A nanobody against a mycobacterial DUF2188 protein

The starting design is a nanobody (VHH) modelled against the strands and loops of a DUF2188 domain-containing protein from Mycobacteriaceae. All structures here are computed, and each change in binding reflects how a structure prediction model rates the interface, with nothing measured.

Target: MVTYLLSESTEGWVLYDDAGRTALLPGDLNTVLLDAAKVMRENGDQVHGGWTAVPGTEVQTLRFLPR

Starting nanobody: QVQLVESGGGLVQAGGSLRLSCAVSGRTSNIFAMGWFRQAPGKEREFVATIIVGVDVPLYADSVKGRFTISRDTAKNMVFLQMNSLKIEDTALYYCAVELKPRGWGPPEPERFDYWGQGTQVTVSS

Numbering runs sequentially along each chain, not by an antibody scheme. In CDR2, the binder's I52, V55 and V57 cover a patch around the target's V14 and Y16, while L59 rests on target G20. CDR3 follows the target strand from G20 to L24, with W105 reaching across to helix residue V39 and G106 making a backbone hydrogen bond with T22. Framework K65 hydrogen bonds to the backbone of target D18.

Mutant 1. The edit is V55I, in CDR2, where valine touches the target's S7, S9, V14 and V59. Predicted affinity increases, and this becomes the best design so far. Isoleucine keeps those contacts and adds target Y16. Its extra carbon probably fills spare room while preserving valine's branched shape.

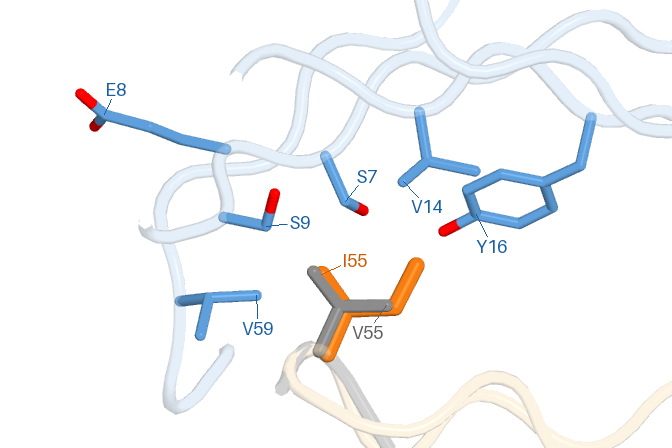
V55I beside target S7, S9, V14, Y16 and V59, with the old side chain gray, the new one orange and target residues blue. Only one of the repeated predictions is pictured each time, with dashes for its possible hydrogen bonds; the text follows the consensus of the predictions, so the two can differ.

Mutant 2. In I52D+R103L+G104R, the isoleucine being replaced sits on target V14 and T22, while CDR3's R103 grazes A23 and L24, and G104 grazes T22 and A23. Predicted affinity decreases sharply, and the model cannot place the nanobody reliably. Burying aspartate against a nonpolar patch is a plausible cause, though either CDR3 edit could contribute.

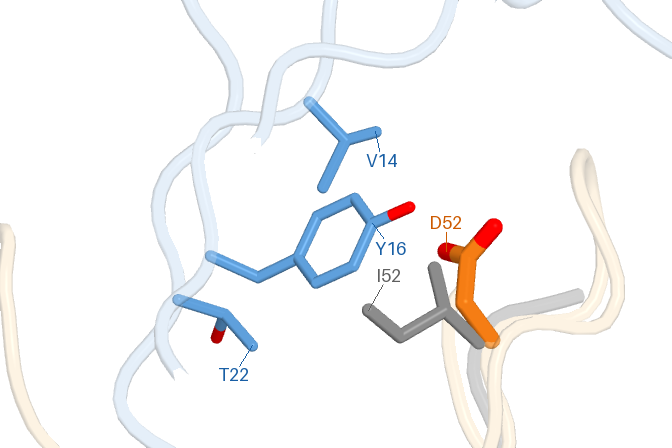
I52D overlaid on the earlier pose, near target V14, Y16 and T22.

Mutant 3. F32H+I55V+G106K changes a CDR1 ring lying on target V14, undoes the first edit, and replaces the glycine bonded to target T22. The combination is expected to reduce affinity greatly. No dependable binding mode emerges. Valine at 55 worked in the starting pose, so suspicion falls more on the polar histidine or the long, charged lysine.

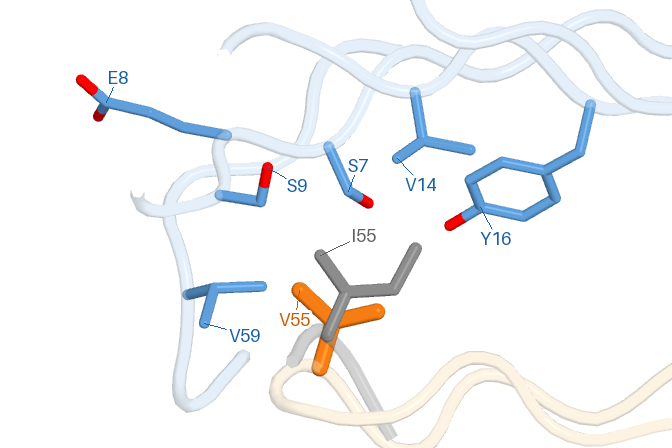
I55V overlaid on the earlier pose, near target V14, Y16 and V59.

Mutant 4. W105S+P107V+P108K alters CDR3, where W105 contacts the target's Y4, L15 to D17, R21 to A23 and V39, and the prolines touch R21 and G20 respectively. A large decrease in predicted affinity follows, with no convincing complex. Serine cannot fill the space of a tryptophan, and removing both prolines may also loosen the loop.

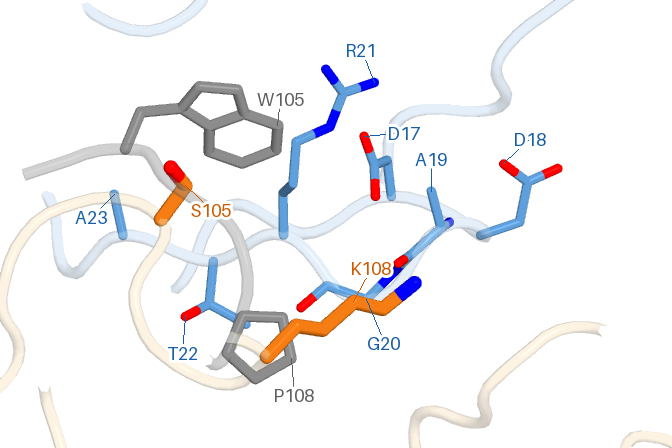
W105S and P108K overlaid on the earlier pose, along target D17 to A23.

Mutant 5. A33S+E99L+G106V replaces A33 in CDR1 and E99 in CDR3, neither in steady contact, plus the glycine bonded to target T22. This set is expected to enhance affinity, and all three edits join V55I in the best design so far. V106 keeps the backbone bond, L99 brushes T22, and S33 makes no steady contact. The binder's F32 gains target L24, F47 gains G20 and I52 gains Y16, while P102 slips back from L24. Valine may stiffen the loop, and leucine removes a charge near the interface, but their effects cannot be separated.

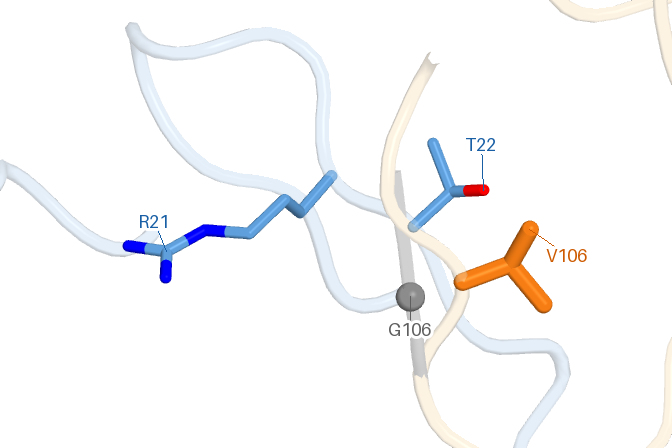
G106V beside target R21 and T22.

Mutant 6. N30S+K101S+P107R involves a CDR1 residue with no steady contact, a CDR3 lysine that touches target L24 and forms a salt bridge with E11, and the proline on target R21. Predicted affinity decreases steeply. S101 loses the lysine's contacts, and R107 lies against R21, putting like charges together; either could explain the drop. The binder's F32, F47 and W105 also let go of target L24, G20 and N43 respectively.

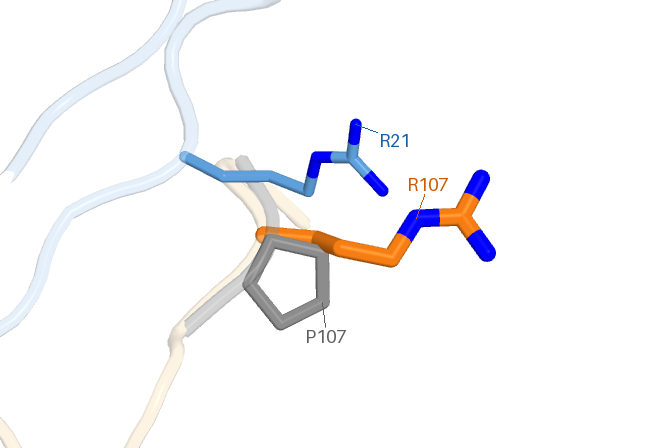
P107R beside target R21.

Mutant 7. E111S swaps a CDR3 glutamate that has no steady partner on the target. Predicted affinity is essentially unchanged, and the edit is not kept. Serine makes no lasting contact either, so the charge here seems to matter little.

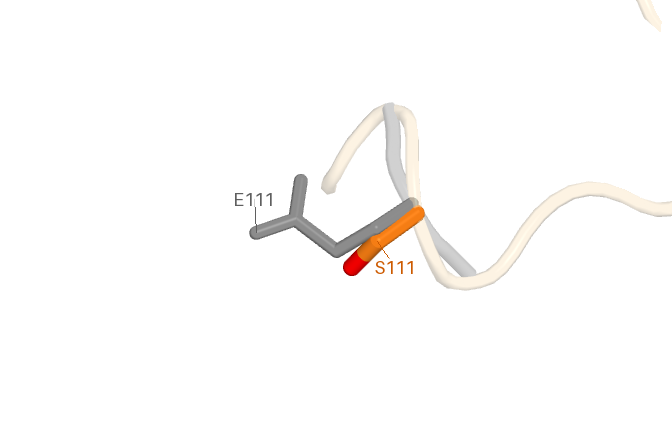
E111S, with no target residue close enough to draw.

Mutant 8. I55V+L59E+P107V shortens the isoleucine on the target's V14 patch and replaces the leucine on target Y16 and G20 and the proline on R21. Affinity is expected to be much reduced. V55 retains only target S9 and V59, and V107 still touches R21. Binder E59 trades Y16 for target D18, bringing two acids together. Thinner nonpolar packing and charge repulsion probably both count.

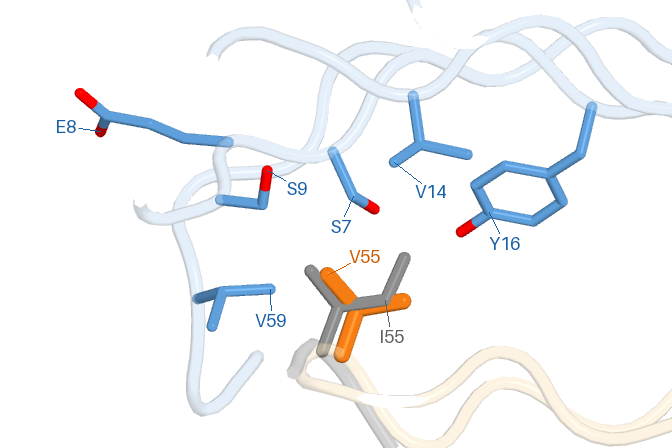
I55V near target S7, S9, V14, Y16 and V59.

Mutant 9. With F32V+L99D+G104S, the outgoing ring covers target V14, T22 and L24, the leucine brushes T22, and the glycine brushes T22 and A23. The result is a large decrease in predicted affinity. V32 only grazes T22, D99 has no steady contact, and binder I52 and L59 lose target V14 and Y16. New hydrogen bonds, from the S104 backbone to T22 and from binder R112 to the G20 backbone, apparently cannot make up for the lost packing.

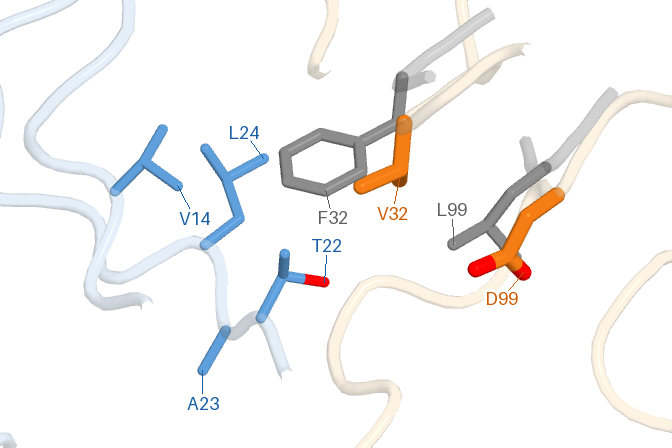
F32V and L99D near target V14, T22, A23 and L24.

Mutant 10. I52Y+I55E+P107D replaces both CDR2 isoleucines on target V14 and Y16, along with the proline on R21. Predicted affinity decreases heavily, and the nanobody's position becomes uncertain. Aspartate might in principle pair with R21, but a bulky ring and a charge on the nonpolar patch probably outweigh any benefit.

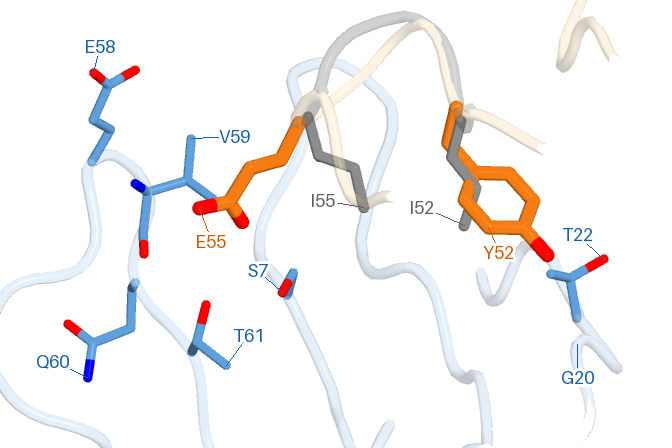
I55E and I52Y overlaid on the earlier pose, near target S7, G20, T22 and V59.

Mutant 11. L99I+V106I+P108E edits the CDR3 leucine brushing target T22, the valine bonded to it, and the proline on G20 and R21. Together they are expected to reduce affinity severely, leaving no trustworthy pose. The isoleucine swaps are chemically mild, which makes the lost proline a natural suspect, though it is not isolated here.

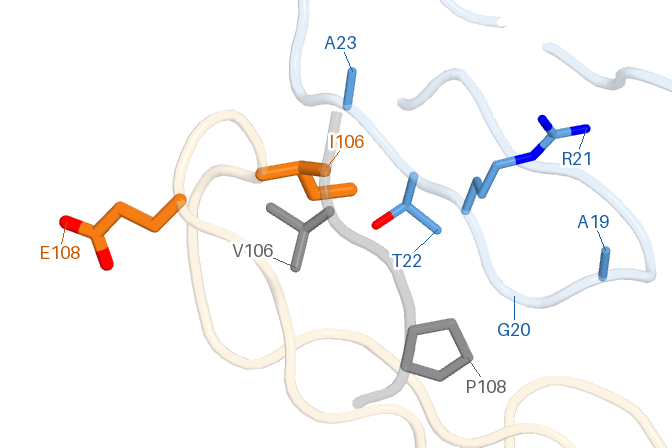
V106I and P108E along target A19 to A23.

Mutant 12. F32T+W105Y+V106D changes the ring on target V14, T22 and L24, the tryptophan reaching V39 and N43, and the valine bonded to T22. Predicted affinity decreases by a wide margin, with no settled arrangement of the chains. Tyrosine is aromatic but smaller than tryptophan, and the other edits strip away nonpolar surface, so all three may contribute.

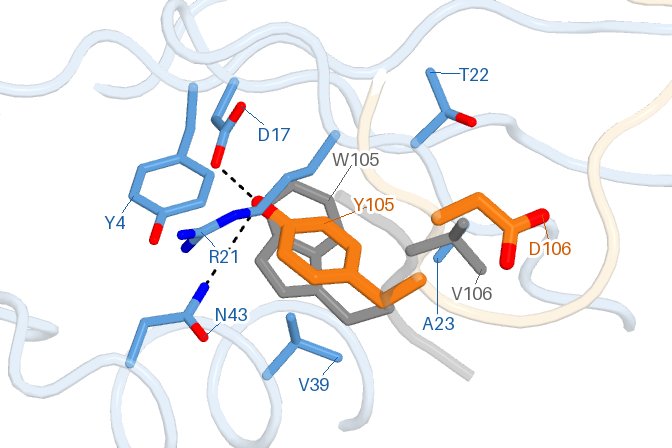
W105Y and V106D near target Y4, D17, R21 to A23, V39 and N43.

Mutant 13. M34A trims a CDR1 methionine that has no lasting contact with the target. The model expects about the same affinity, so methionine stays. Alanine makes no steady contact either. This position usually faces the nanobody core, so the edit could still cost folding stability.

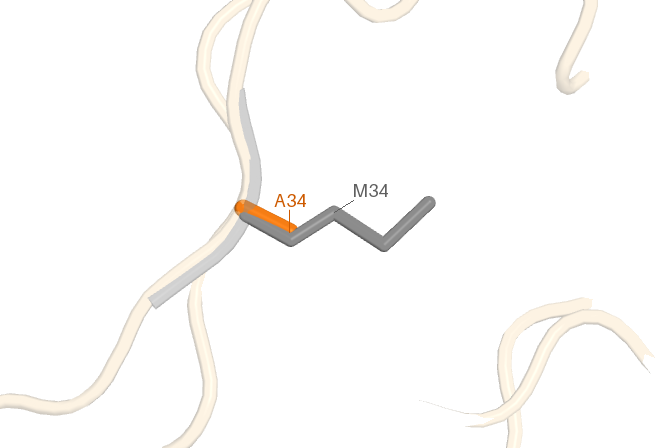
M34A, with no target residue within drawing range.

Mutant 14. I55Y puts an aromatic ring where isoleucine meets the target's S7, S9, V14, Y16 and V59. This edit alone is expected to reduce affinity greatly, and the model finds no reliable fit. Since isoleucine improved on valine, the site seems to have room for one more carbon but not for a phenol ring.

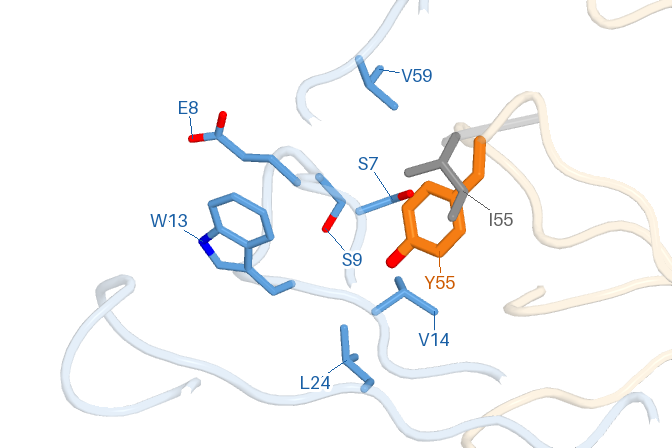
I55Y overlaid on the earlier pose, near target S7 to S9, V14 and V59.

Mutant 15. P108Y replaces the CDR3 proline resting on target G20 and R21. Predicted affinity decreases sharply, and the docking is no longer credible. Lysine and glutamate here also appeared in mutants that fared badly, which suggests that proline's compact shape or backbone restraint is what matters.

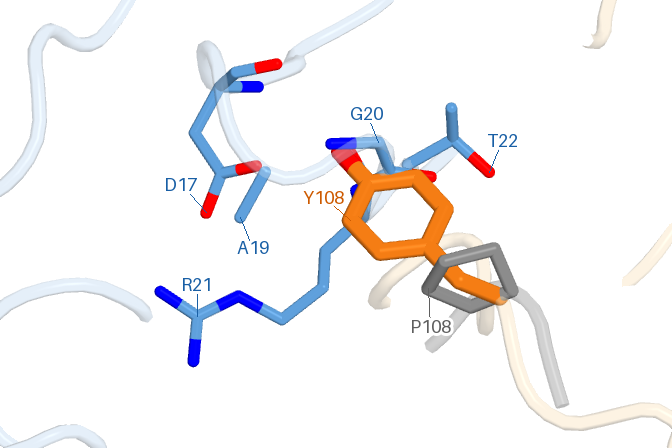
P108Y overlaid on the earlier pose, near target D17 and A19 to T22.

Mutant 16. V57I+G104R+W105T alters the CDR2 valine on target Y16, the glycine grazing T22 and A23, and the tryptophan spanning strand and helix. A major reduction in affinity is expected, and the complex is poorly defined. Losing the large indole is the likeliest reason, though arginine may also crowd the loop.

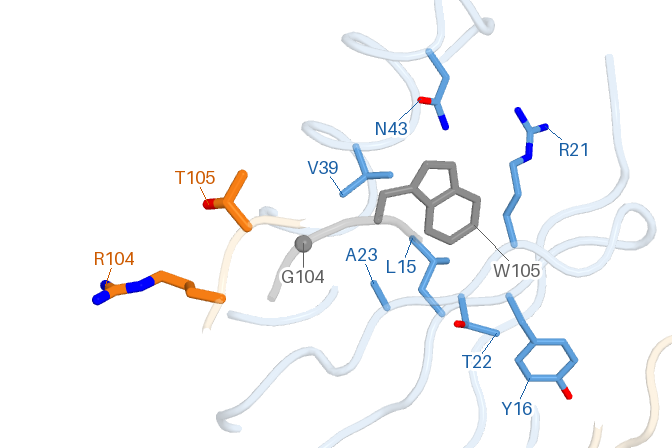
W105T and G104R overlaid on the earlier pose, near target L15, Y16, R21 to A23 and V39.

Mutant 17. L59M exchanges the CDR2 leucine on target Y16 and G20 for an unbranched side chain. Predicted affinity decreases, so leucine stays. Methionine keeps both contacts and adds target T22, so the contacts do not explain the loss. Its greater flexibility may be a cost.

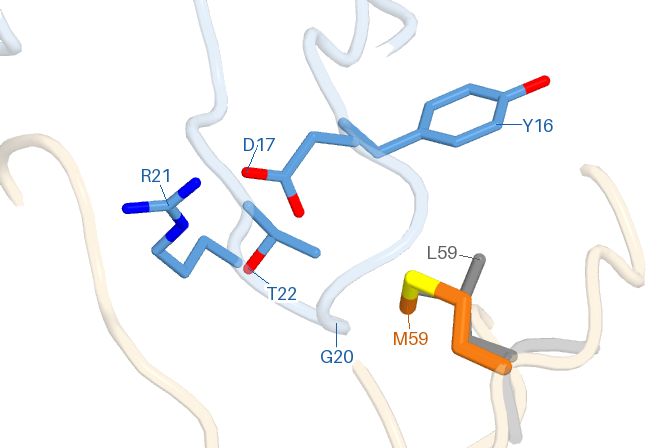
L59M beside target Y16, D17 and G20 to T22.

Mutant 18. F32L+I52L+G104S changes two residues that share target V14 and T22, plus the glycine beside T22 and A23. These edits are expected to reduce affinity substantially, and no clear pose remains. S104 allowed a pose in mutant 9, so the leucines may be at fault, being nonpolar but differently shaped from what they replace.

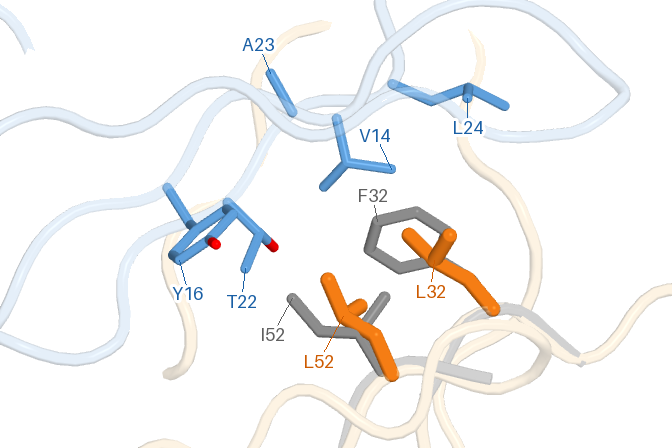
F32L and I52L overlaid on the earlier pose, near target V14, Y16 and T22 to L24.

Mutant 19. L99I+P102I+G104R replaces three CDR3 residues that only skim the target's T22 to L24 stretch. Predicted affinity decreases steeply, with no reliable placement. Such light contacts explain little, but proline and glycine may set the loop's shape. Every mutant carrying G104R fares badly, though always alongside other edits.

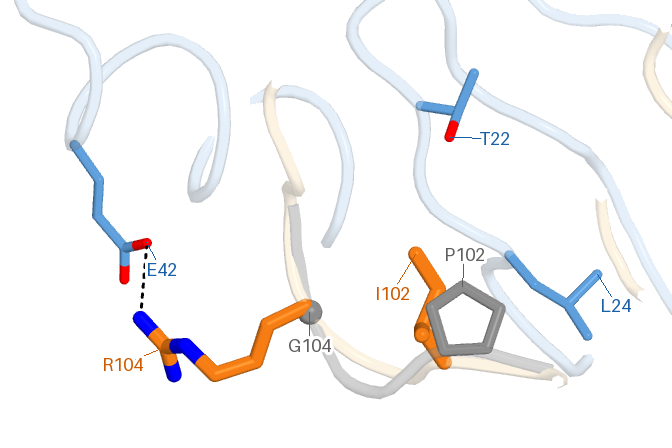
G104R and P102I near target T22, L24 and E42.

The best design overall is mutant 5, carrying A33S+V55I+E99L+G106V. Its predicted affinity is far above that of the start, though the model is only moderately confident of the interface.

Final nanobody: QVQLVESGGGLVQAGGSLRLSCAVSGRTSNIFSMGWFRQAPGKEREFVATIIVGIDVPLYADSVKGRFTISRDTAKNMVFLQMNSLKIEDTALYYCAVLLKPRGWVPPEPERFDYWGQGTQVTVSS

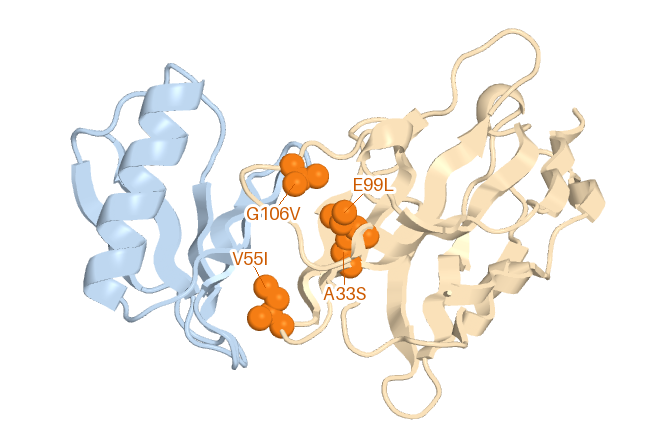
The whole final complex, with the target pale blue, the binder pale orange and side chains that differ from the start as orange spheres.

The predictions favor closely fitted nonpolar side chains over the target's V14, Y16 and T22: phenylalanine at binder position 32, isoleucine at 52 and 55, valine at 57 and leucine at 59. Single edits support the choices at 55 and 59, while the others rest on contacts and combined edits.

In CDR3, they favor tryptophan at 105 reaching toward the target helix, valine at 106 with its backbone bonded to T22, prolines at 107 and 108 against G20 and R21, and lysine at 101 paired with E11. Glycine at 104 is the safer choice, while positions 34 and 111 appear tolerant. The models argue against charges on the nonpolar patch, like charges facing target D18 or R21, tyrosine at 55 or 108, and smaller replacements for binder F32 or W105.